Scientist: The target is a PqqD family chaperone of lasso peptide biosynthesis, from Gammaproteobacteria: MLNINKTIKRTEGIVEVVIDGELVMMSIENGAYYGLDTVASRVWELIEKPQTIKAICEQLLEEFDVTKEQCLEDIFTFLNSMDEQKVIDIVN

The starting design is a 93-residue minibinder: SKEEAYKKLTKVLQPVFKAFVKRQRKKRKKEGEEEPEKKFKGYVEYPASMPSFTEIYRDYVAALKEKGLPELIPLIEEPHEKRMGAYAEAMMQ

Folding the sequences together gives this model.
């Protein structure tokens, strides 16, 4: 179960490029390709070094017009999906 | 270690992947095709069945050989073959 105190880090073996503001990623282990939207791309940038979900959300609230409740709901959904795809690691 | 191998792989494969994405985007614009729609969930998984995946895999292998790292090729070969095999089975249904 994710909570704001969990730390998120990038998994190894993810190849990413940015072209025209679009972040596109390839997972070596999965052989799968992903395109990230603007908010997801920002989250990926924020976890260049490991970060807590709390810190990620605080930064997103400064940059995007969203309520805290909506931000947490969206980020938990996104991070759970990325964990399922083995693109991030959840570190306690 | 697997982690160190993946770090080496990402450094070699990134420029190849970037060139590939640029070619695909240029090809779509030249043919007048629209970009795939992106929805909130943070990402869209591109299907392995895209014909271009064989092309980029060959480019990956060539780059690893050029950099003197052919021992890393197996790490990309198995995932690639697995996805291409699944695509071939689906198309025969």
């Amino acid at each position: 179960m994710l909570n704001i105190n969990k730390t998120i880090k990038r998994t190894e073996g993810i190849v990413e490029v940015v072209i025209d503001g679009e972040l596109v990623m390839m997972s070596i282990e999965n052989g799968a390709y992903y395109g990230l939207d603007t908010v997801a791309s920002r989250v990926w940038e924020l976890i260049e070094k490991p970060q807590t979900i709390k810190a990620i959300c605080e930064q997103l609230l400064e940059e995007f017009d969203v309520t805290k409740e909506q931000c947490l709901e969206d980020i938990f959904t996104f991070l759970n999906s990325m964990d399922e795809q083995k693109v991030i690691d959840i570190v306690n | 270690s697997k982690e160190e191998a993946y770090k080496k792989l990402t450094k070699v494969l990134q420029p190849v992947f970037k060139a590939f994405v640029k070619r695909q985007r240029k090809k779509r614009k030249k043919e007048g095709e629209e970009e795939p729609e992106k929805k909130f969930k943070g990402y869209v998984e591109y299907p392995a069945s895209m014909p271009s995946f064989t092309e980029i895999y060959r480019d990956y292998v060539a780059a690893l050989k050029e950099k003197g790292l052919p021992e890393l090729i197996p790490l990309i070969e198995e995932p690639h073959e697995k996805r291409m095999g699944a695509y071939a089975e689906a198309m025969m249904q």

What is the site like?

Colleague: The target offers a largely hydrophobic strand surface, including Val15, Val17, Met26 and Tyr33, with Ile28 on a loop and a helix carrying Phe78 and Ser81 alongside. The binder lays its first helix on that surface and pairs its second strand with the target's Tyr33 and Gly35. All structures and changes in binding here are computed, not measured.

Scientist: Take Phe17Lys + Phe40Val + Ile56Thr. Binder Phe17 rests on target Val15, Val17, Val24, Met25, Met26 and Tyr33, Phe40 meets target Asp74, and Ile56 grazes target Tyr33. Does predicted recognition improve?

Colleague: No, it worsens greatly, and no reliable complex emerges. Putting a charge into that hydrophobic patch is a likely cause, though the mutations aren't separated.

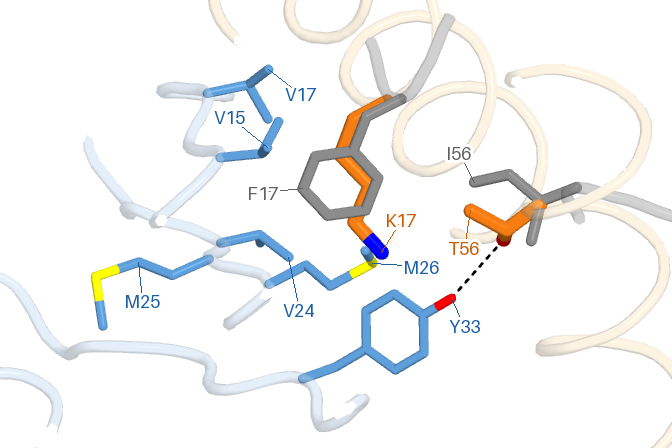
Phe17Lys and Ile56Thr near target Val15, Met26 and Tyr33, with old side chains gray, new ones orange and target residues blue. Only one of the repeated predictions is pictured each time, with dashes for its possible hydrogen bonds; the text counts only contacts that most of the models share.

Scientist: Binder loop residue Lys41 just brushes target Thr77 and Phe78. Where does Lys41Leu land relative to the working design?

Colleague: On par in the predictions. Leucine nestles against target Val39, Ala40, Asp74, Ile75 and Phe78, but the extra contact brings no evident gain, so the starting design stays.

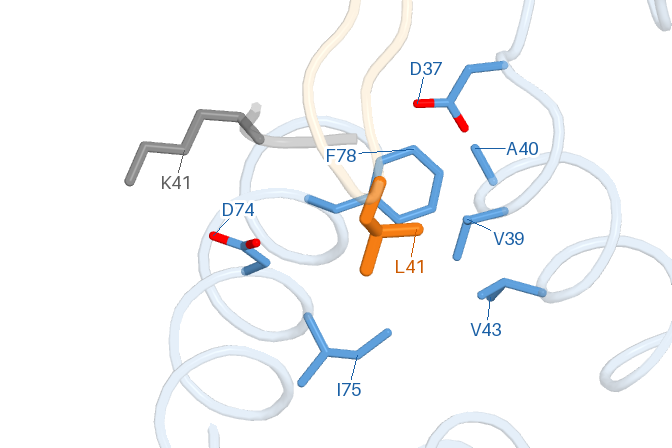
Lys41Leu near target Ala40, Ile75 and Phe78.

Scientist: Binder Tyr46 pairs its backbone with target Tyr33 and lies against Tyr33 and Tyr34. Which should bind more tightly, Tyr46Leu or the working design?

Colleague: Neither; they look equivalent. Leucine preserves both pairing and packing, suggesting the ring is dispensable. We keep tyrosine.

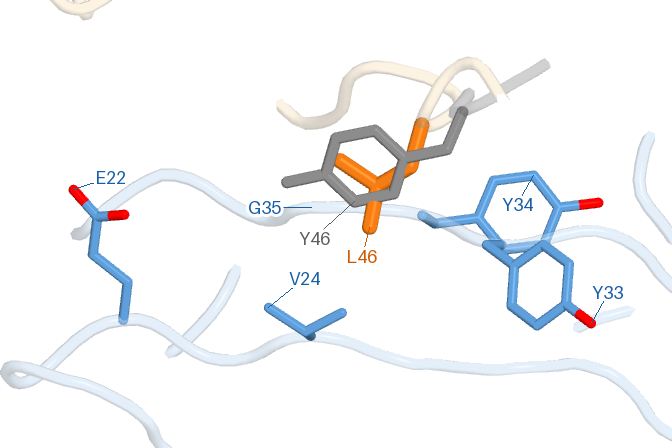
Tyr46Leu beside target Tyr33 and Tyr34.

Scientist: Consider Arg25Ile + Tyr43Leu + Glu45Asp. Binder Arg25 forms salt bridges with target Asp20 and Glu22, Tyr43 touches target Tyr34, Ser81 and Met82, and Glu45 meets target Ala32. Is the target recognized better?

Colleague: No, predicted recognition is about the same. The salt bridges go, Leu43 retains only target Tyr34, and Asp45 has no stable contact. Those interactions may contribute little in this design, which stays unchanged.

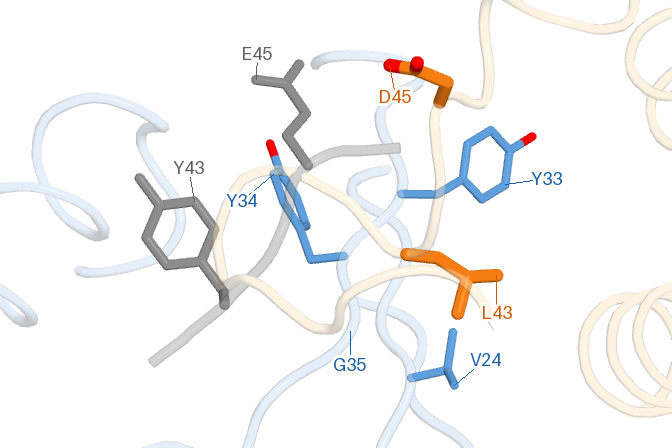
Tyr43Leu and Glu45Asp near target Tyr33 and Tyr34.

Scientist: Where does Leu9Trp + Tyr43Arg + Tyr46His land? Binder Leu9 touches target Ile28, and both tyrosines pack against target Tyr34.

Colleague: Below the working design, as modelled. Trp9 adds target Gly13, but Arg43 has only a backbone bond to target Gly35, and His46 loses its pairing and packing. A loosened binder strand may explain the drop.

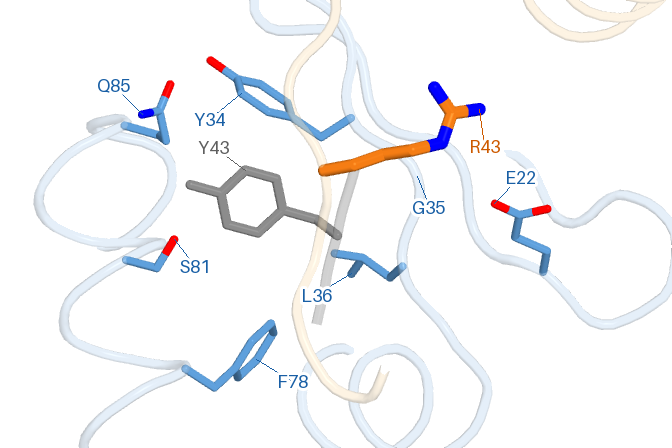
Tyr43Arg near target Tyr34, Gly35 and Phe78.

Scientist: His80, in the binder's third helix, has no lasting target contact. Between His80Tyr and the working design, which binds more tightly?

Colleague: The variant is predicted to, and it becomes the working design. Tyrosine makes no lasting contact either, but binder Leu13, Val21 and Tyr43 gain target Val15, Tyr33 and Leu36, respectively. The effect seems indirect, perhaps through the binder's own packing.

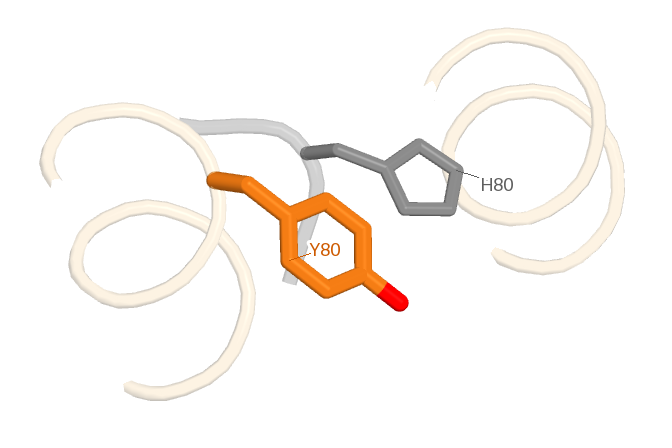
His80Tyr, with no target residue close enough to draw.

Scientist: Does Leu9Arg + Phe17Asn + Ala48Ser improve recognition? Binder Leu9 touches target Ile28, Phe17 covers the hydrophobic patch, and Ala48 has no steady contact.

Colleague: No, predicted recognition falls sharply. Each new residue hydrogen-bonds to the target's backbone, but Asn17 gives up target Val24, Met25 and Tyr33, and Arg9 leaves target Ile28. Polar bonds apparently can't replace that packing.

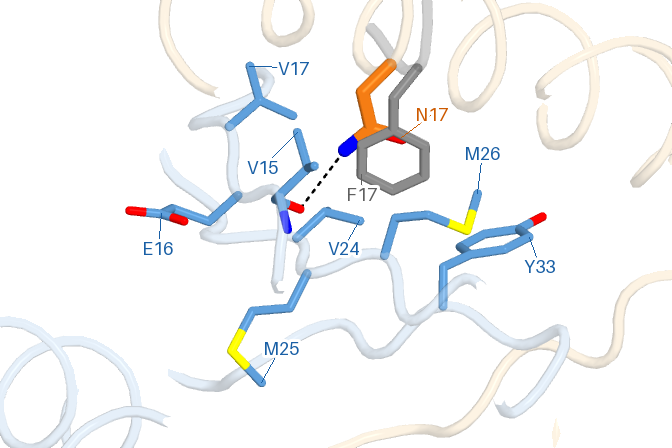
Phe17Asn among target Val15, Val17, Met26 and Tyr33.

Scientist: Binder Val44 pairs its backbone with target Gly35. Where does Val44Thr fall?

Colleague: Level with the working design in the predictions, so it isn't adopted. The backbone bond survives, probably because both branched side chains suit a strand.

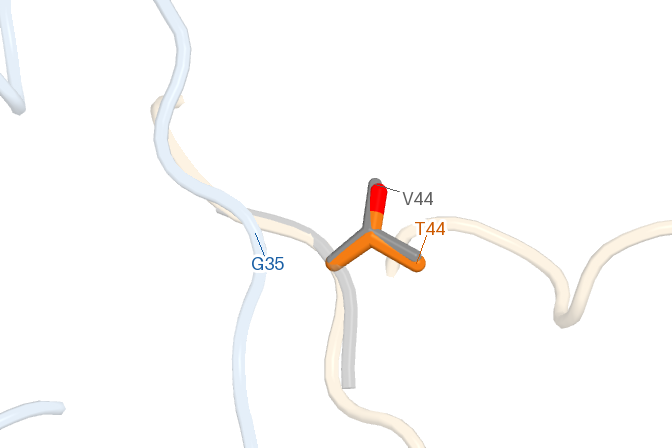
Val44Thr opposite target Gly35.

Scientist: Compare Tyr6Arg + Phe20Ile + Gly42Asp with the working design. Binder Tyr6 lies on target Glu12 and Gly13, Phe20 on target Tyr33, and Gly42 bonds to the backbone of target Asp37. Which binds more tightly?

Colleague: The working design, by a wide predicted margin; the variant finds no convincing placement. Losing the rings could matter, as could putting an acid beside target Asp37.

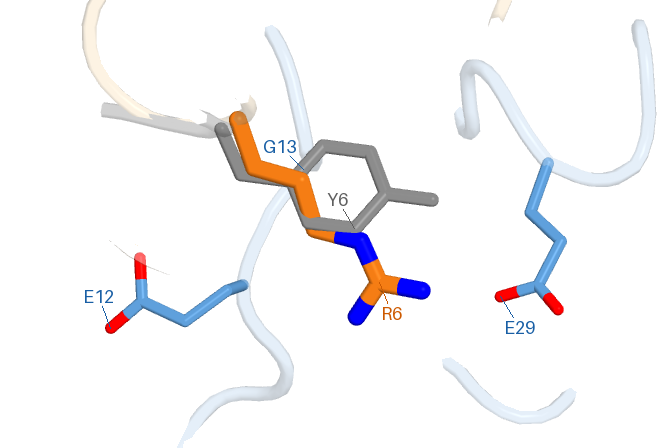
Tyr6Arg near target Glu12, Gly13 and Glu29.

Scientist: Is recognition better with Phe17Gln + Lys18Val + Gln24Ile? Beside Phe17 on the patch, binder Lys18 lies along target Val17 and Ile19, and Gln24 skims target Tyr33.

Colleague: No, it is predicted to be much worse, with no dependable bound arrangement. I suspect another polar replacement of Phe17, though its partners may contribute.

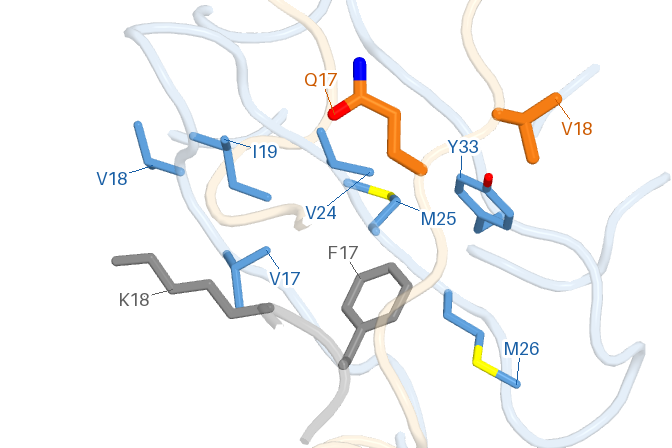
Lys18Val and Phe17Gln, overlaid on the earlier pose, near target Val17, Ile19 and Met26.

Scientist: Where does Leu9Val + Leu13Met + Pro79Leu land? All three binder residues touch target Ile28; Leu13 also meets target Val15, and Pro79 target Glu29.

Colleague: Above the working design in the predictions, so all three carry forward. Val9 loses contact, Met13 keeps both partners, and Leu79 keeps target Ile28, which binder Phe53 and Tyr60 now reach too. Repacking around that hydrophobic residue may be the benefit.

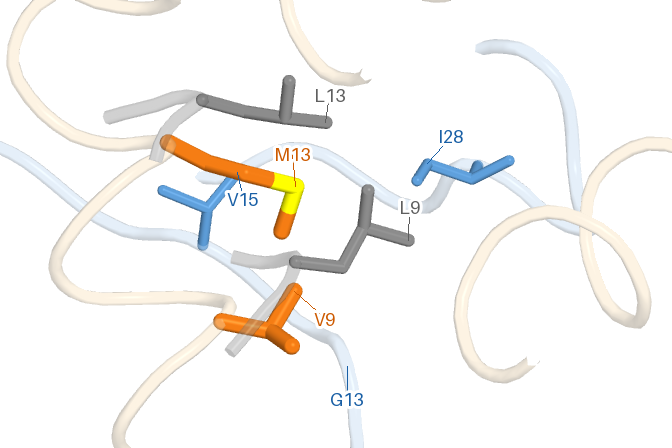
Leu13Met and Leu9Val near target Gly13, Val15 and Ile28.

Scientist: Phe53, in the binder's second helix, rests on target Met26, Ile28 and Gly31. Which binds more tightly, Phe53Asp or the working design?

Colleague: The working design is expected to. Aspartate holds no steady contact, and binder Ile76 also loses target Ile28. A short, charged side chain probably can't cover this nonpolar spot.

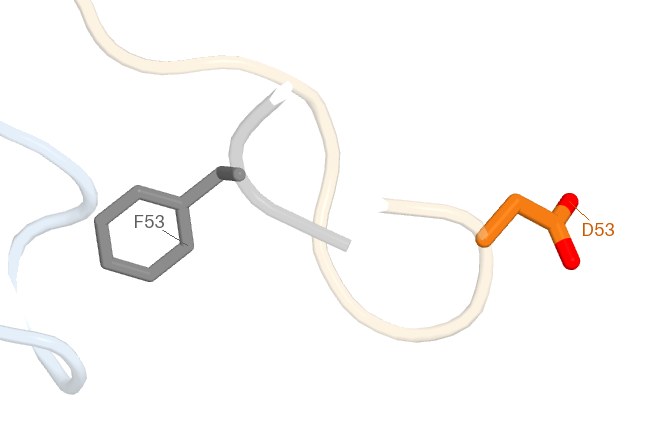
Phe53Asp, with no target residue near enough to draw.

Scientist: Binder Ala48, in the loop after the second strand, has no stable target contact. Does Ala48Val improve recognition?

Colleague: Yes, predicted recognition improves, and we keep it. Valine packs against target Gly31, Ala32 and Tyr33 and bonds backbone to backbone with Gly31. It seems to extend the strand pairing while adding nonpolar contact.

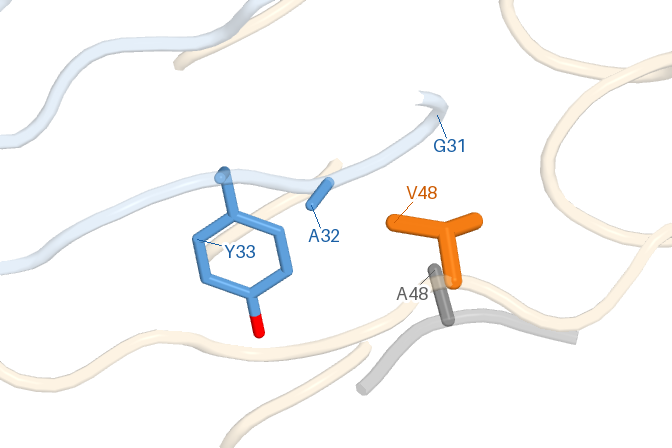
Ala48Val against target Gly31, Ala32 and Tyr33.

Scientist: Where does Phe17Val + Gln24Asn + Tyr46Glu land? All three binder residues touch target Tyr33, with Phe17 spanning the wider patch.

Colleague: Far below the working design, as computed. Asn24 and Glu46 hydrogen-bond to target Tyr33, but Val17 of the binder no longer reaches target Val24, Met25 or Tyr33. Size probably matters there as well as hydrophobicity.

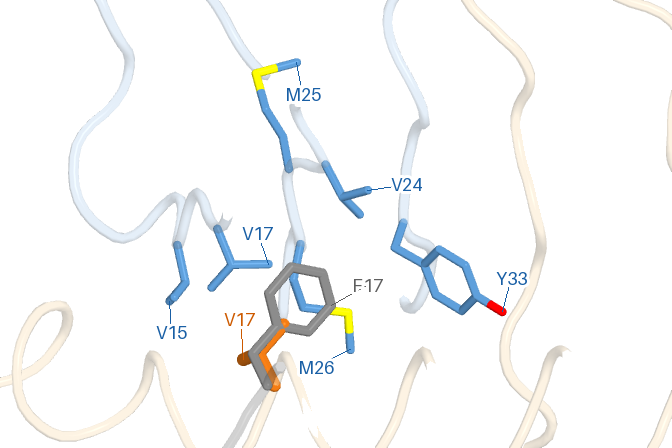
Phe17Val facing target Val15, Val17, Met26 and Tyr33.

Scientist: Compare Lys22Tyr + Arg25Lys + Arg28Glu + Lys41Asn with the working design. Binder Arg25 bridges to target Glu22, while Lys22 grazes target Ile19, Arg28 target Tyr33, and Lys41 target Gln70, Asp74 and Phe78. Which holds more tightly?

Colleague: The working design, by far, in the predictions; the variant has no trustworthy pose. Those light contacts hardly explain it, though removing positive charge near an acidic target might.

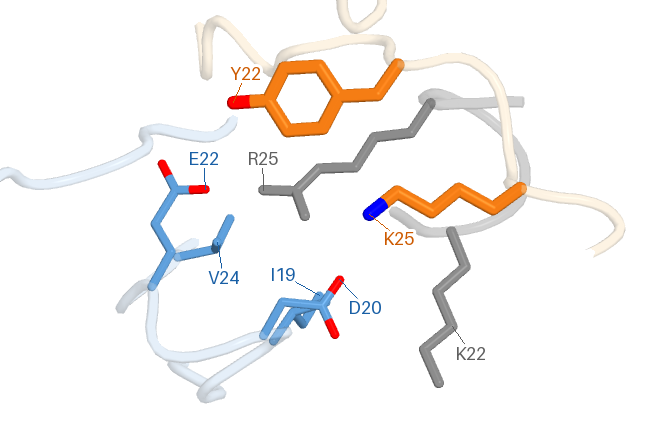
Arg25Lys and Lys22Tyr, overlaid on the earlier pose, near target Ile19, Asp20 and Glu22.

Scientist: Does Glu3Gln + Val21Ala + Tyr46Met help recognition? Binder Glu3 sits near the like-charged target Glu12, Val21 touches target Ile19 and Tyr33, and Tyr46 pairs with target Tyr33.

Colleague: No, predicted recognition is far poorer. Gln3 removes the like-charge pairing and Met46 keeps the backbone bond, but Ala21 scarcely reaches its partners. That lost packing is a plausible cause, though untested alone.

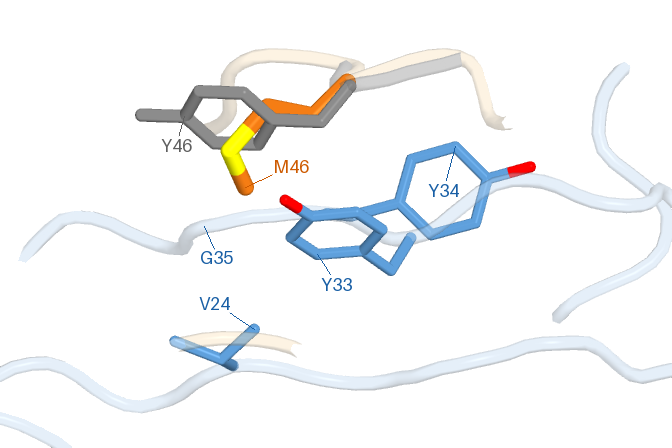
Tyr46Met beside target Tyr33 and Tyr34.

Scientist: Where does Phe40Tyr + Val44Thr + Phe53His + Leu79Pro land? Binder Phe40 touches target Ser81, Val44 pairs with target Gly35, and Phe53 and Leu79 both meet target Ile28.

Colleague: Above the working design in the predictions, and all four are kept. Tyr40 only brushes the target, Thr44 keeps its pairing, and the restored Pro79 regains target Glu29. His53, unlike aspartate, packs on target Ile28 and hydrogen-bonds to its backbone. Binder Tyr43 also gains contacts with target Ser81 and Gln85. Any of these could help.

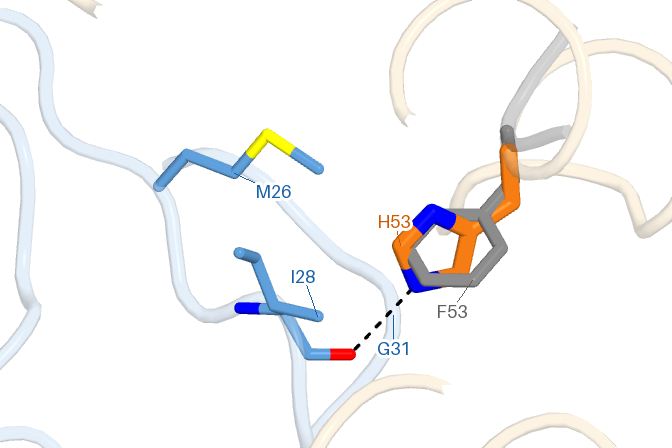
Phe53His near target Met26, Ile28 and Gly31.

Scientist: Binder Tyr43 now lies among target Tyr34, Leu36, Phe78, Ser81, Met82 and Gln85, hydrogen-bonding to Ser81. Which binds more tightly, Tyr43Thr or the working design?

Colleague: The working design, by a large predicted margin. Threonine reaches only target Leu36 and is probably too short to span from strand to helix. Leucine was tolerated earlier, but it is larger, and tyrosine was less engaged then.

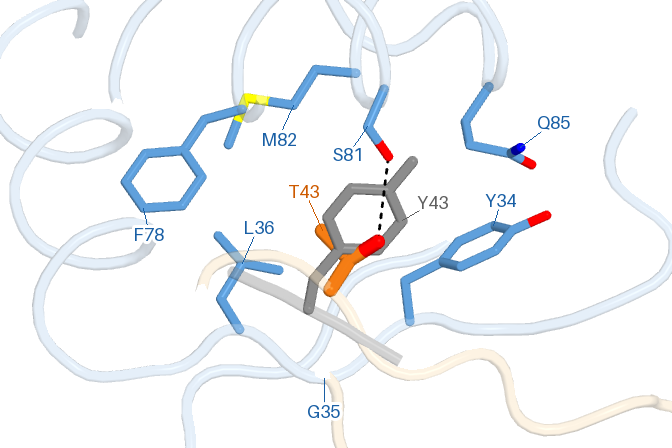
Tyr43Thr near target Leu36, Phe78 and Ser81.

Scientist: So which design is best overall?

Colleague: The one carrying Leu9Val + Leu13Met + Phe40Tyr + Val44Thr + Ala48Val + Phe53His + His80Tyr, predicted to bind far better than the start: SKEEAYKKVTKVMQPVFKAFVKRQRKKRKKEGEEEPEKKYKGYTEYPVSMPSHTEIYRDYVAALKEKGLPELIPLIEEPYEKRMGAYAEAMMQ

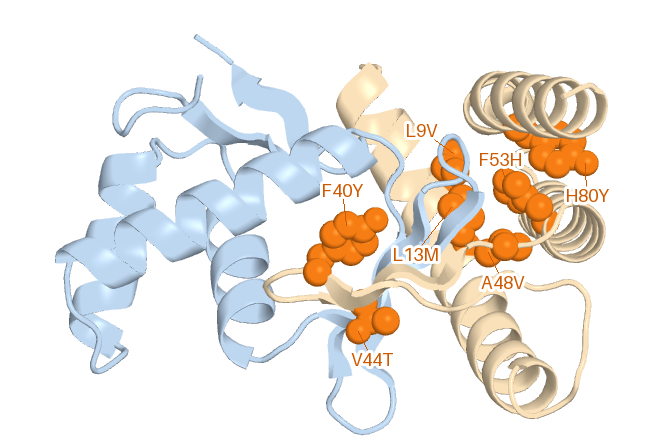
The final complex, with the target pale blue, the binder pale orange and side chains that differ from the start as orange spheres.

Scientist: What does this target want from a binder?

Colleague: The predictions favor a large hydrophobic residue at binder position 17, covering the patch around target Val15, Met26 and Tyr33, with Val21 alongside. Every variant replacing Phe17 fares much worse, although each carries other mutations.

They also favor a binder strand paired along target Gly31 to Gly35. Position 44 takes valine or threonine, 46 takes tyrosine or leucine, and 48 does better with valine than alanine. Tyrosine at 43 reaches across to the target's helix. Target Ile28 suits close packing, including a ring at binder position 53, and tyrosine at 80 seems to help indirectly.

The changes to avoid, on these predictions, are small or polar residues at binder position 17, threonine at 43, aspartate at 53, and probably stripping positive charge from the side facing the target's acids.